The target was a thioesterase family protein.

Target sequence: MPDAAPLRLLTTPIKPEWLDYNDHLNVAYYVLIFDMAGVALFDHLGMGEAYSRETGGSWVVLESHITYDREVMPSDVVTVETRLIDHDAKRLHLYHEIWTADGDSPSSTCEQMTMFFDLKARRSAPFPEHVAAAIDGIAGDHAALPRPARLGRSIGIRR

Starting minibinder sequence: MKKLTFEFAVALEQEASRLLAEEREKHGPDADTEEIVYYALRQKELLKGMRALAAGAKEVEFPDD

A model of the two together, with the target as the first chain:
């Protein structure tokens, strides 16, 4: 069988206005890059902005846990790797990593819970059929991936 | 409609995220109470504004509650 791989749906250079006064990526833009990766993922699943505008079907983030492990520099181009860890009828448990081209470990990680949300009814609902099918395909592809070492990690001093 | 700067949007997003976390702690991981829904949607709209500002928009309007 071919080796499974995380999704790589977002690649972006770092813009100068995203830098702090030390010329490193500002913390708020890590959050933003992970959010952009979520936008790319839901577009990939068949529920992007056009779908949402037409139907009201959208998504929200319920929880995020982010680590900041390596600095991101002005010259970097980053790619977000996304793994589907688990899902049910209306929720995705996701693990994202920000990678630089030369990095040997992720610069930042984001463990995230998302949920389908009906903007017109203003409540959660199951994923529509075409989205559920796409999720099932990714779940099958990602089942062989090793679980990230940092998955489920609480804040604490490691000794 | 309020006009939103990036720094102001960040502060509001952080507030919405804290309040969302507090409500989820109170009600459990499966709850979708009105407060949980409100803060999750507010967070989503603030992040949308932040994306627009990061892409070069000078101002973004944010709806009042």
């Amino acid at each position: 069988m071919p080796d499974a791989a995380p999704l790589r749906l977002l690649t972006t250079p770092i813009k100068p206005e995203w830098l702090d006064y030390n010329d490193h990526l500002n913390v708020a833009y890590y959050v933003l890059i992970f959010d952009m990766a979520g936008v790319a993922l839901f577009d990939h699943l068949g529920m992007g902005e056009a779908y949402s505008r037409e139907t009201g079907g959208s998504w929200v983030v319920l929880e995020s846990h982010i680590t900041y492990d390596r600095e991101v520099m002005p010259s970097d181009v980053v790619t977000v790797e996304t793994r589907l860890i688990d899902h049910d009828a209306k929720r995705l448990h996701l693990y994202h990593e920000i990678w630089t081209a030369d990095g040997d470990s992720p610069s930042s990680t984001c463990e995230q819970m998302t949920m389908f949300f009906d903007l017109k009814a203003r409540r959660s609902a199951p994923f529509p059929e075409h989205v559920a099918a796409a999720i099932d395909g990714i779940a099958g592809d990602h089942a062989a991936l090793p679980r990230p070492a940092r998955l489920g990690r609480s804040i604490g001093i490691r000794r | 409609m309020k006009k939103l700067t990036f720094e102001f949007a960040v502060a509001l997003e952080q507030e919405a995220s804290r309040l969302l976390a507090e409500e989820r702690e109170k009600h459990g991981p499966d709850a979708d109470t009105e407060e949980i829904v409100y803060y999750a949607l507010r967070q989503k709209e603030l992040l949308k504004g932040m994306r627009a500002l990061a892409a070069g928009a000078k101002e973004v309007e944010f709806p009042d509650d």

All structures and binding outcomes described here were predicted by computation, and none was measured in an assay.

In trial 1, A40K with R51S was a large loss for predicted binding. In the starting design, the initial baseline, both residues sat on the binder's second helix. A40 rested against target V60, while R51 lay across target L32, M36 and V39 and formed a salt bridge with target D35. The variant could not be placed reliably on the target. Lysine may have been too bulky beside V60, and serine offered neither arginine's reach nor its charge, but the effects could not be separated. The baseline stood.

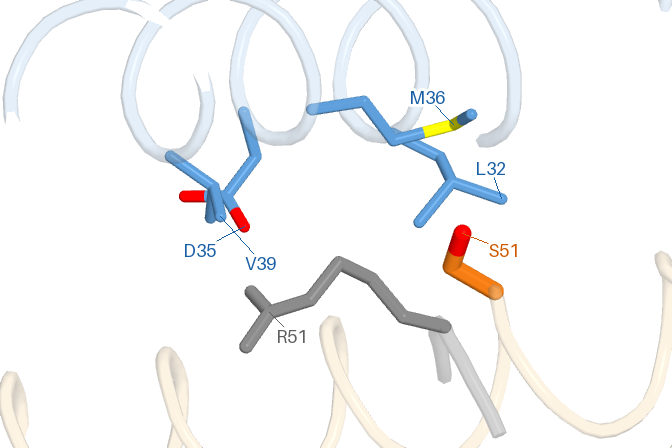
R51S is shown with target L32, D35, M36 and V39, with the old side chain in gray, the new one in orange and target residues in blue. The close-ups each come from a single predicted structure, whose polar contacts are dashed; the text follows the consensus of the predictions, so the two can differ.

Trial 2 concerned M50A with R51Y, which badly hurt predicted binding. Binder M50, on the second helix, had only grazed target A28 and L32, and again the variant had no dependable placement. Tyrosine could not have kept the salt bridge from binder R51 to target D35, a plausible cause, although shortening M50 may also have mattered. Neither substitution was kept.

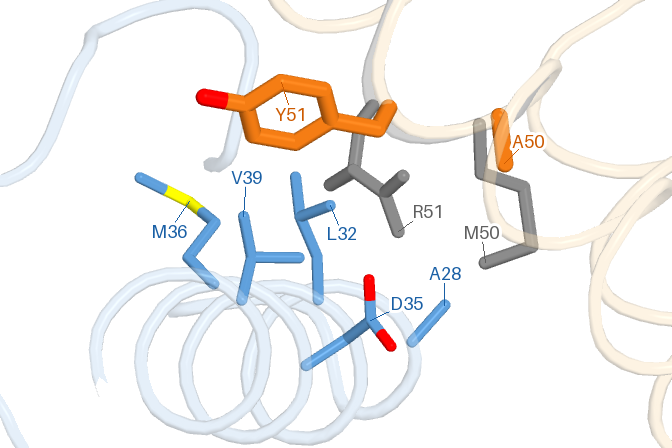
R51Y and M50A are shown with target A28, L32, D35, M36 and V39.

For trial 3 the substitution was L41F: predicted binding held. On the binder's second helix, leucine had touched target F117, and the larger phenylalanine also reached L119 and R122. Elsewhere, binder D30 traded its salt bridge with target R91 for one with K90, and binder R24 lost its bridge to target E63, among other shifts. Gains and losses may have cancelled, and L41 stayed.

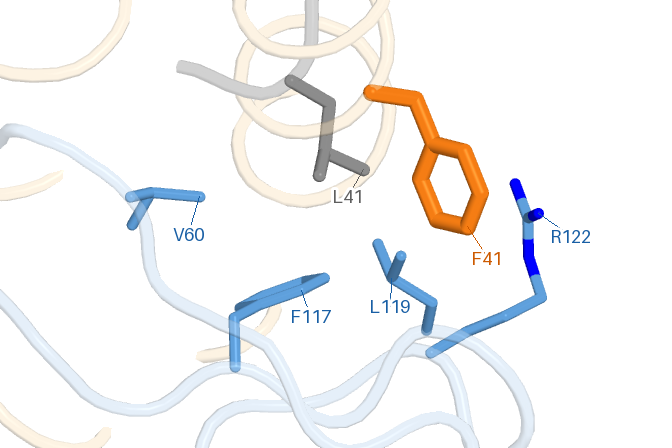
L41F is shown with target V60, F117, L119 and R122.

In trial 4, R24K with R51S was a large loss for modelled binding. Binder R24, on the first helix, had lain against target L62, hydrogen-bonded to its backbone and paired with target E63. No trustworthy arrangement emerged for the variant, and it was dropped. Every variant lacking binder R51 had now failed badly, which suggested that this arginine was an anchor, though it had not been changed alone.

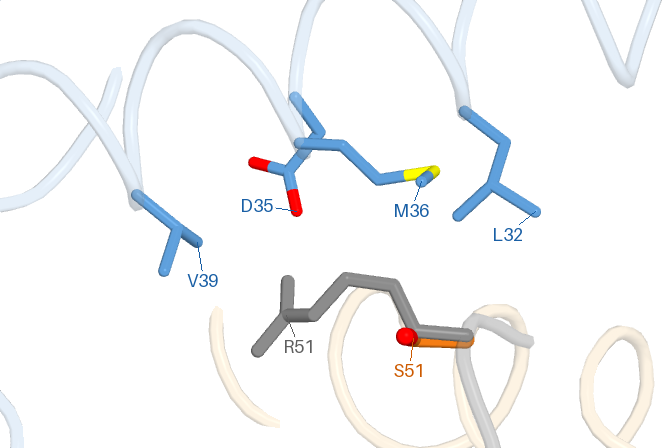
R51S is shown with target L32, D35, M36 and V39.

Trial 5 concerned A54D, which helped predicted binding. The alanine, late in the binder's second helix, had scarcely reached target K15, W18, Y29 and L32. Aspartate formed a salt bridge with K15, hydrogen-bonded to W18 and sat against W18 and L32, while its backbone also bonded to K15. Binder D32 gained a hydrogen bond to the backbone of target S124. A carboxylate probably suited a site offering both a positive lysine and a tryptophan NH. This design became the baseline.

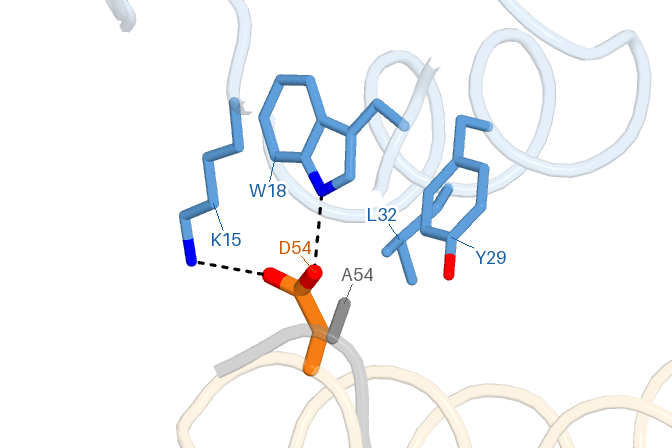
A54D is shown with target K15, W18, Y29 and L32.

For trial 6 the substitutions were L20S and Q43M: predicted binding worsened. On the binder's first helix, L20 had made nonpolar contact with target L62, whereas serine hydrogen-bonded to that residue's backbone. On the second helix, Q43 had only brushed target V61, whereas methionine settled against V61 and L62. Other contacts shifted too, with binder K44 no longer resting on target W59, nor binder R51 on target M36. Lost hydrophobic contact may have outweighed the gains, but neither substitution could be singled out, and both were discarded.

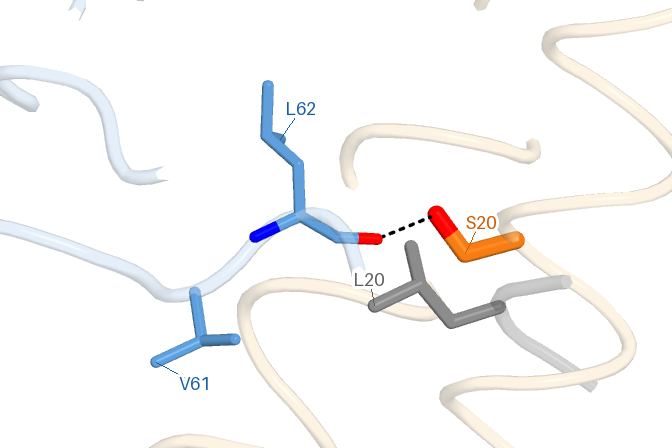
L20S is shown with target V61 and L62.

In trial 7, D32V was neutral for predicted binding. This binder loop residue gave up hydrogen bonds to the side chain and backbone of target S124 for nonpolar contact with target M115, and the backbone of binder D54 lost its bond to target K15. The exchange appeared roughly even, and D32 remained.

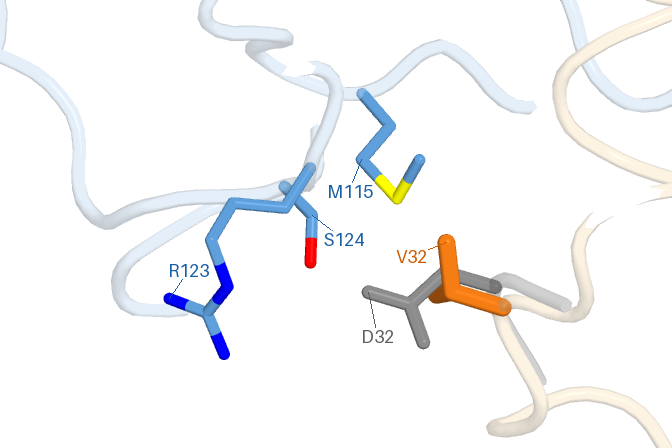
D32V is shown with target M115, R123 and S124.

Trial 8 concerned V37M, which helped modelled binding. Valine, on the binder's second helix, had contacted target F117, and methionine kept that contact while extending to target M115. The longer, flexible side chain probably covered this hydrophobic patch better, even though binder D32 lost its bond to the backbone of target S124. V37M joined A54D in the baseline.

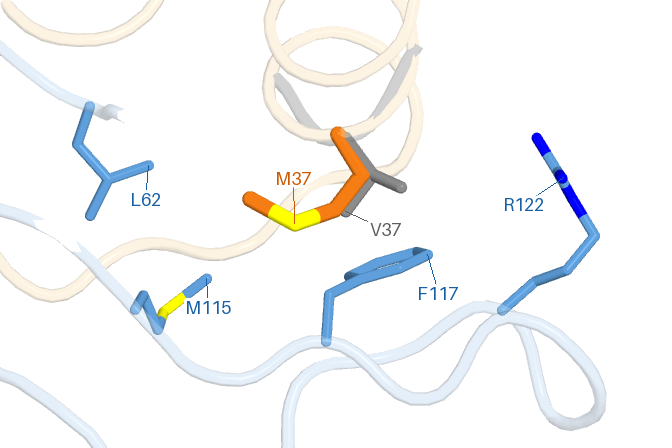
V37M is shown with target L62, M115, F117 and R122.

For trial 9 the substitution was D30E: predicted binding held. Either acid in this binder loop formed a salt bridge with target R91, so the extra length seemed to add nothing. D30 was retained.

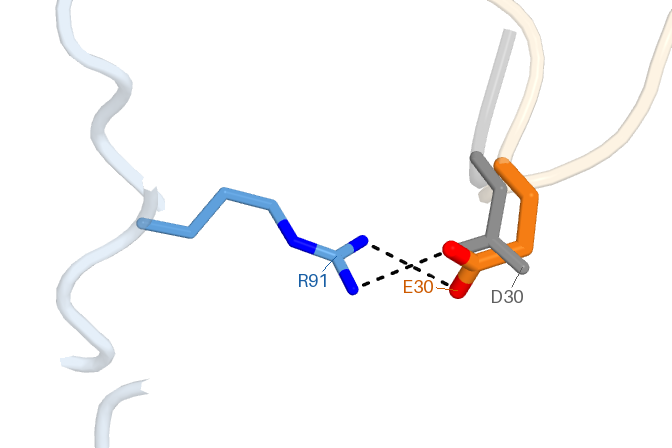
D30E is shown with target R91.

In trial 10, K44E was a loss for predicted binding. Lysine, on the binder's second helix, had lain against target W59 and hydrogen-bonded to its backbone. Glutamate instead contacted target V60 and V61 and bonded to the V61 backbone, but it brought a negative charge close to target D35. That repulsion and the lost W59 contact probably outweighed the new interactions. The baseline kept K44.

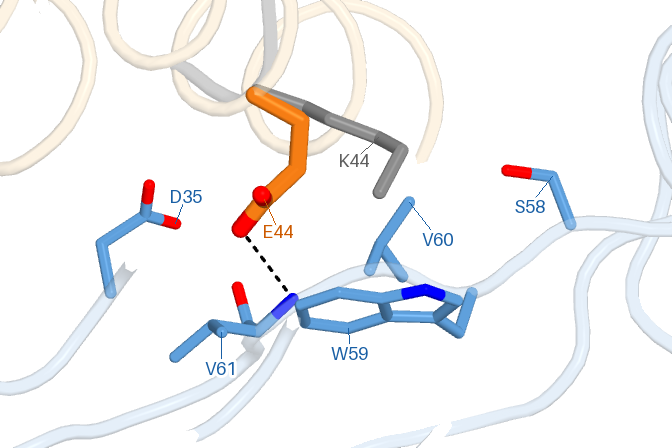
K44E is shown with target D35, S58, W59, V60 and V61.

Trial 11 concerned K48R, which left computed binding essentially unchanged. Lysine, on the binder's second helix, had made only glancing contact with target E49, and arginine found no lasting partner. The substitution conserved the charge at a seemingly peripheral position and was not adopted.

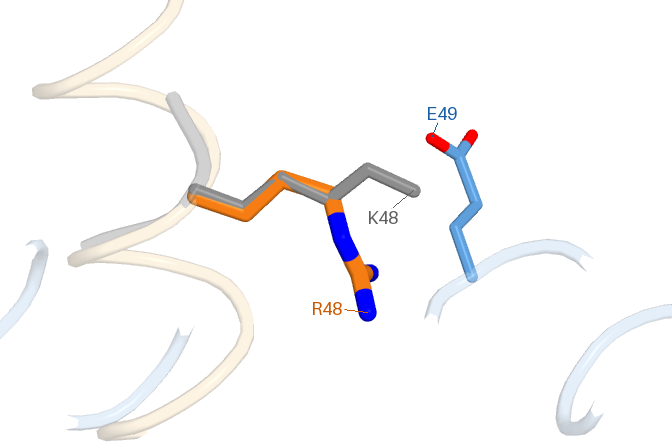
K48R is shown with target E49.

For trial 12 the substitutions were F8Q and E13R: predicted binding improved. Both lay on the binder's first helix. Position 8 had no consistent contact with the target before or after, while R13 reached target V31, which glutamate had not engaged. Binder L41 also moved from target F117 to L119, and binder Q43 gained a hydrogen bond to the backbone of target V61. Arginine's long aliphatic stem against V31 was a plausible explanation, but the trial did not isolate it from F8Q. Both entered the baseline.

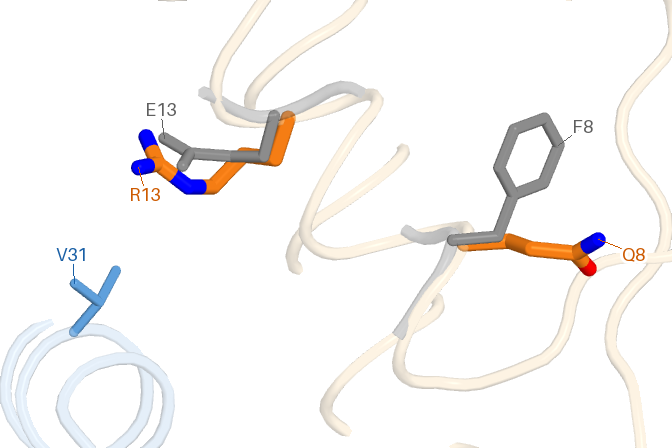
E13R and F8Q are shown with target V31.

In trial 13, Q43E was neutral for modelled binding. On the binder's second helix, glutamate lost the hydrogen bond that glutamine had made to the backbone of target V61 and gained no stable contact in return. That bond therefore seemed to contribute little. Q43 stayed.

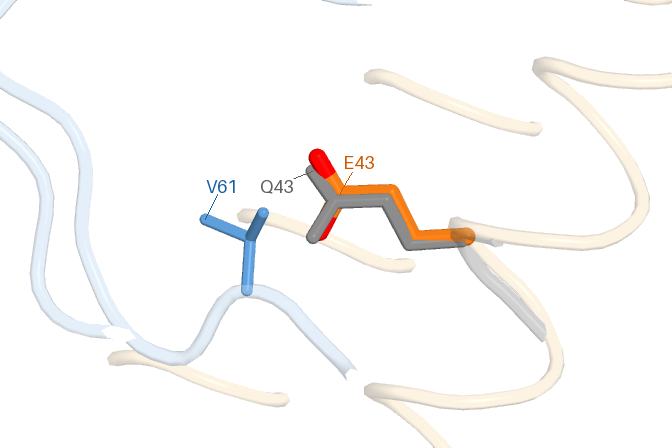
Q43E is shown with target V61.

Trial 14 concerned L53I, which made no real difference to predicted binding. Neither isomer at this position on the binder's second helix kept contact with the target, consistent with the flat result. The baseline was unchanged.

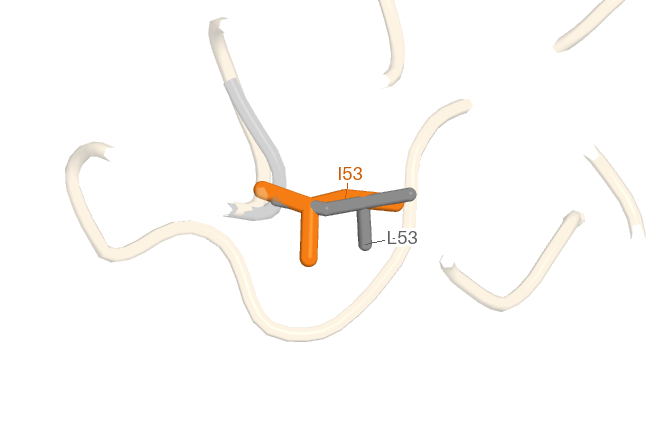
L53I is shown with no target residue close enough to draw.

For trial 15 the substitution was Y38H: computed binding held. Neither ring engaged the target steadily from the binder's second helix, so there was apparently little to gain or lose. Y38 was kept.

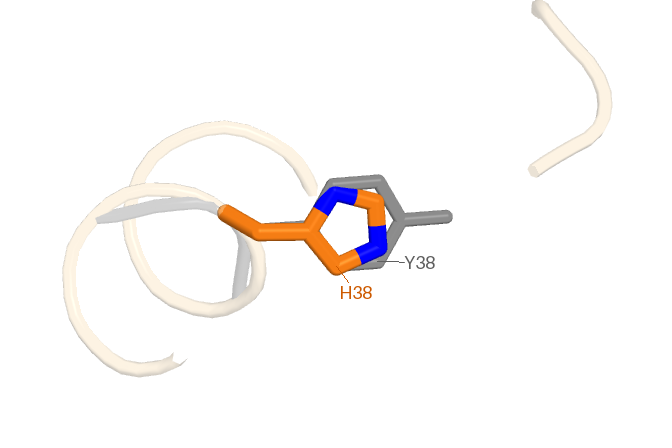
Y38H is shown with no target residue near enough to appear.

In trial 16, K58T was neutral for predicted binding. This binder loop position had no persistent target contact as lysine or threonine, and its charge appeared dispensable. The substitution was not carried forward.

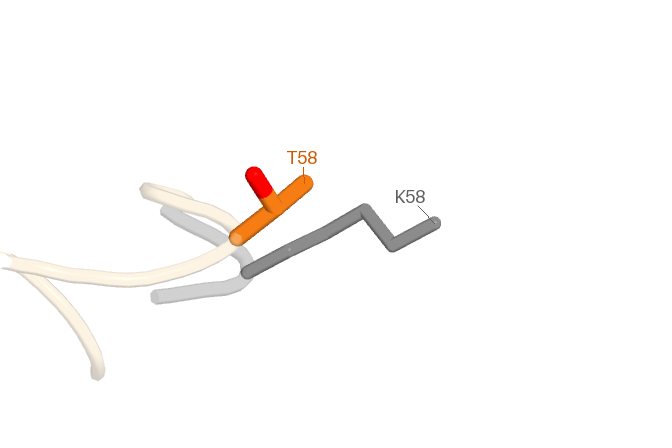
K58T is shown with no target residue within drawing range.

Trial 17 concerned F6L, which hurt predicted binding. Phenylalanine, on the binder's first helix, had spanned target A28 and Y29, whereas leucine reached only Y29. The broad aromatic ring probably filled this surface better, and F6 remained.

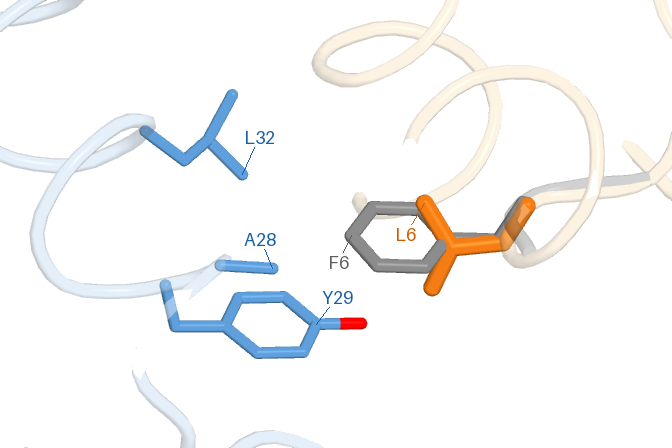
F6L is shown with target A28, Y29 and L32.

The best design overall was the baseline set in trial 12, carrying F8Q, E13R, V37M and A54D. Its predicted binding was far better than that of the starting design, and its interface was modelled with confidence.

Final sequence: MKKLTFEQAVALRQEASRLLAEEREKHGPDADTEEIMYYALRQKELLKGMRALDAGAKEVEFPDD

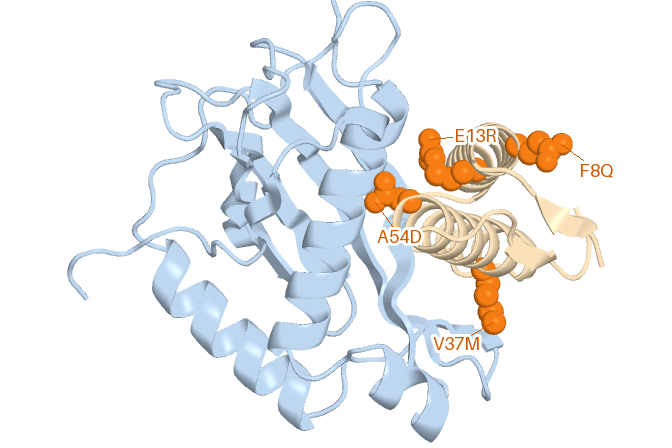
The whole final complex is shown with the target in pale blue, the binder in pale orange and the side chains that differ from the start as orange spheres.

The predictions favored a binder that covered the target's hydrophobic patches and placed complementary charges beside them. The clearest single gains came from aspartate at binder position 54, facing target K15 and W18, and methionine at 37, which lay against target F117, L119 and R122 in the final model. Aromatic F6 was preferred to leucine over target A28 and Y29, and K44 to glutamate beside target W59.

Paired substitutions gave less direct support for arginine at binder position 51, bridging to target D35 across L32, M36 and V39. The same caveat applied to binder R13 against target V31, binder L20 against target L62, binder R24 at target L62 and E63, and the small binder A40 against target V60.

The predictions argued against removing binder R51, placing an acid at position 44 near target D35, or shrinking the hydrophobic side chains at 6 and possibly 20. Single substitutions away from the interface, at binder positions 38, 53 and 58, brought no predicted benefit.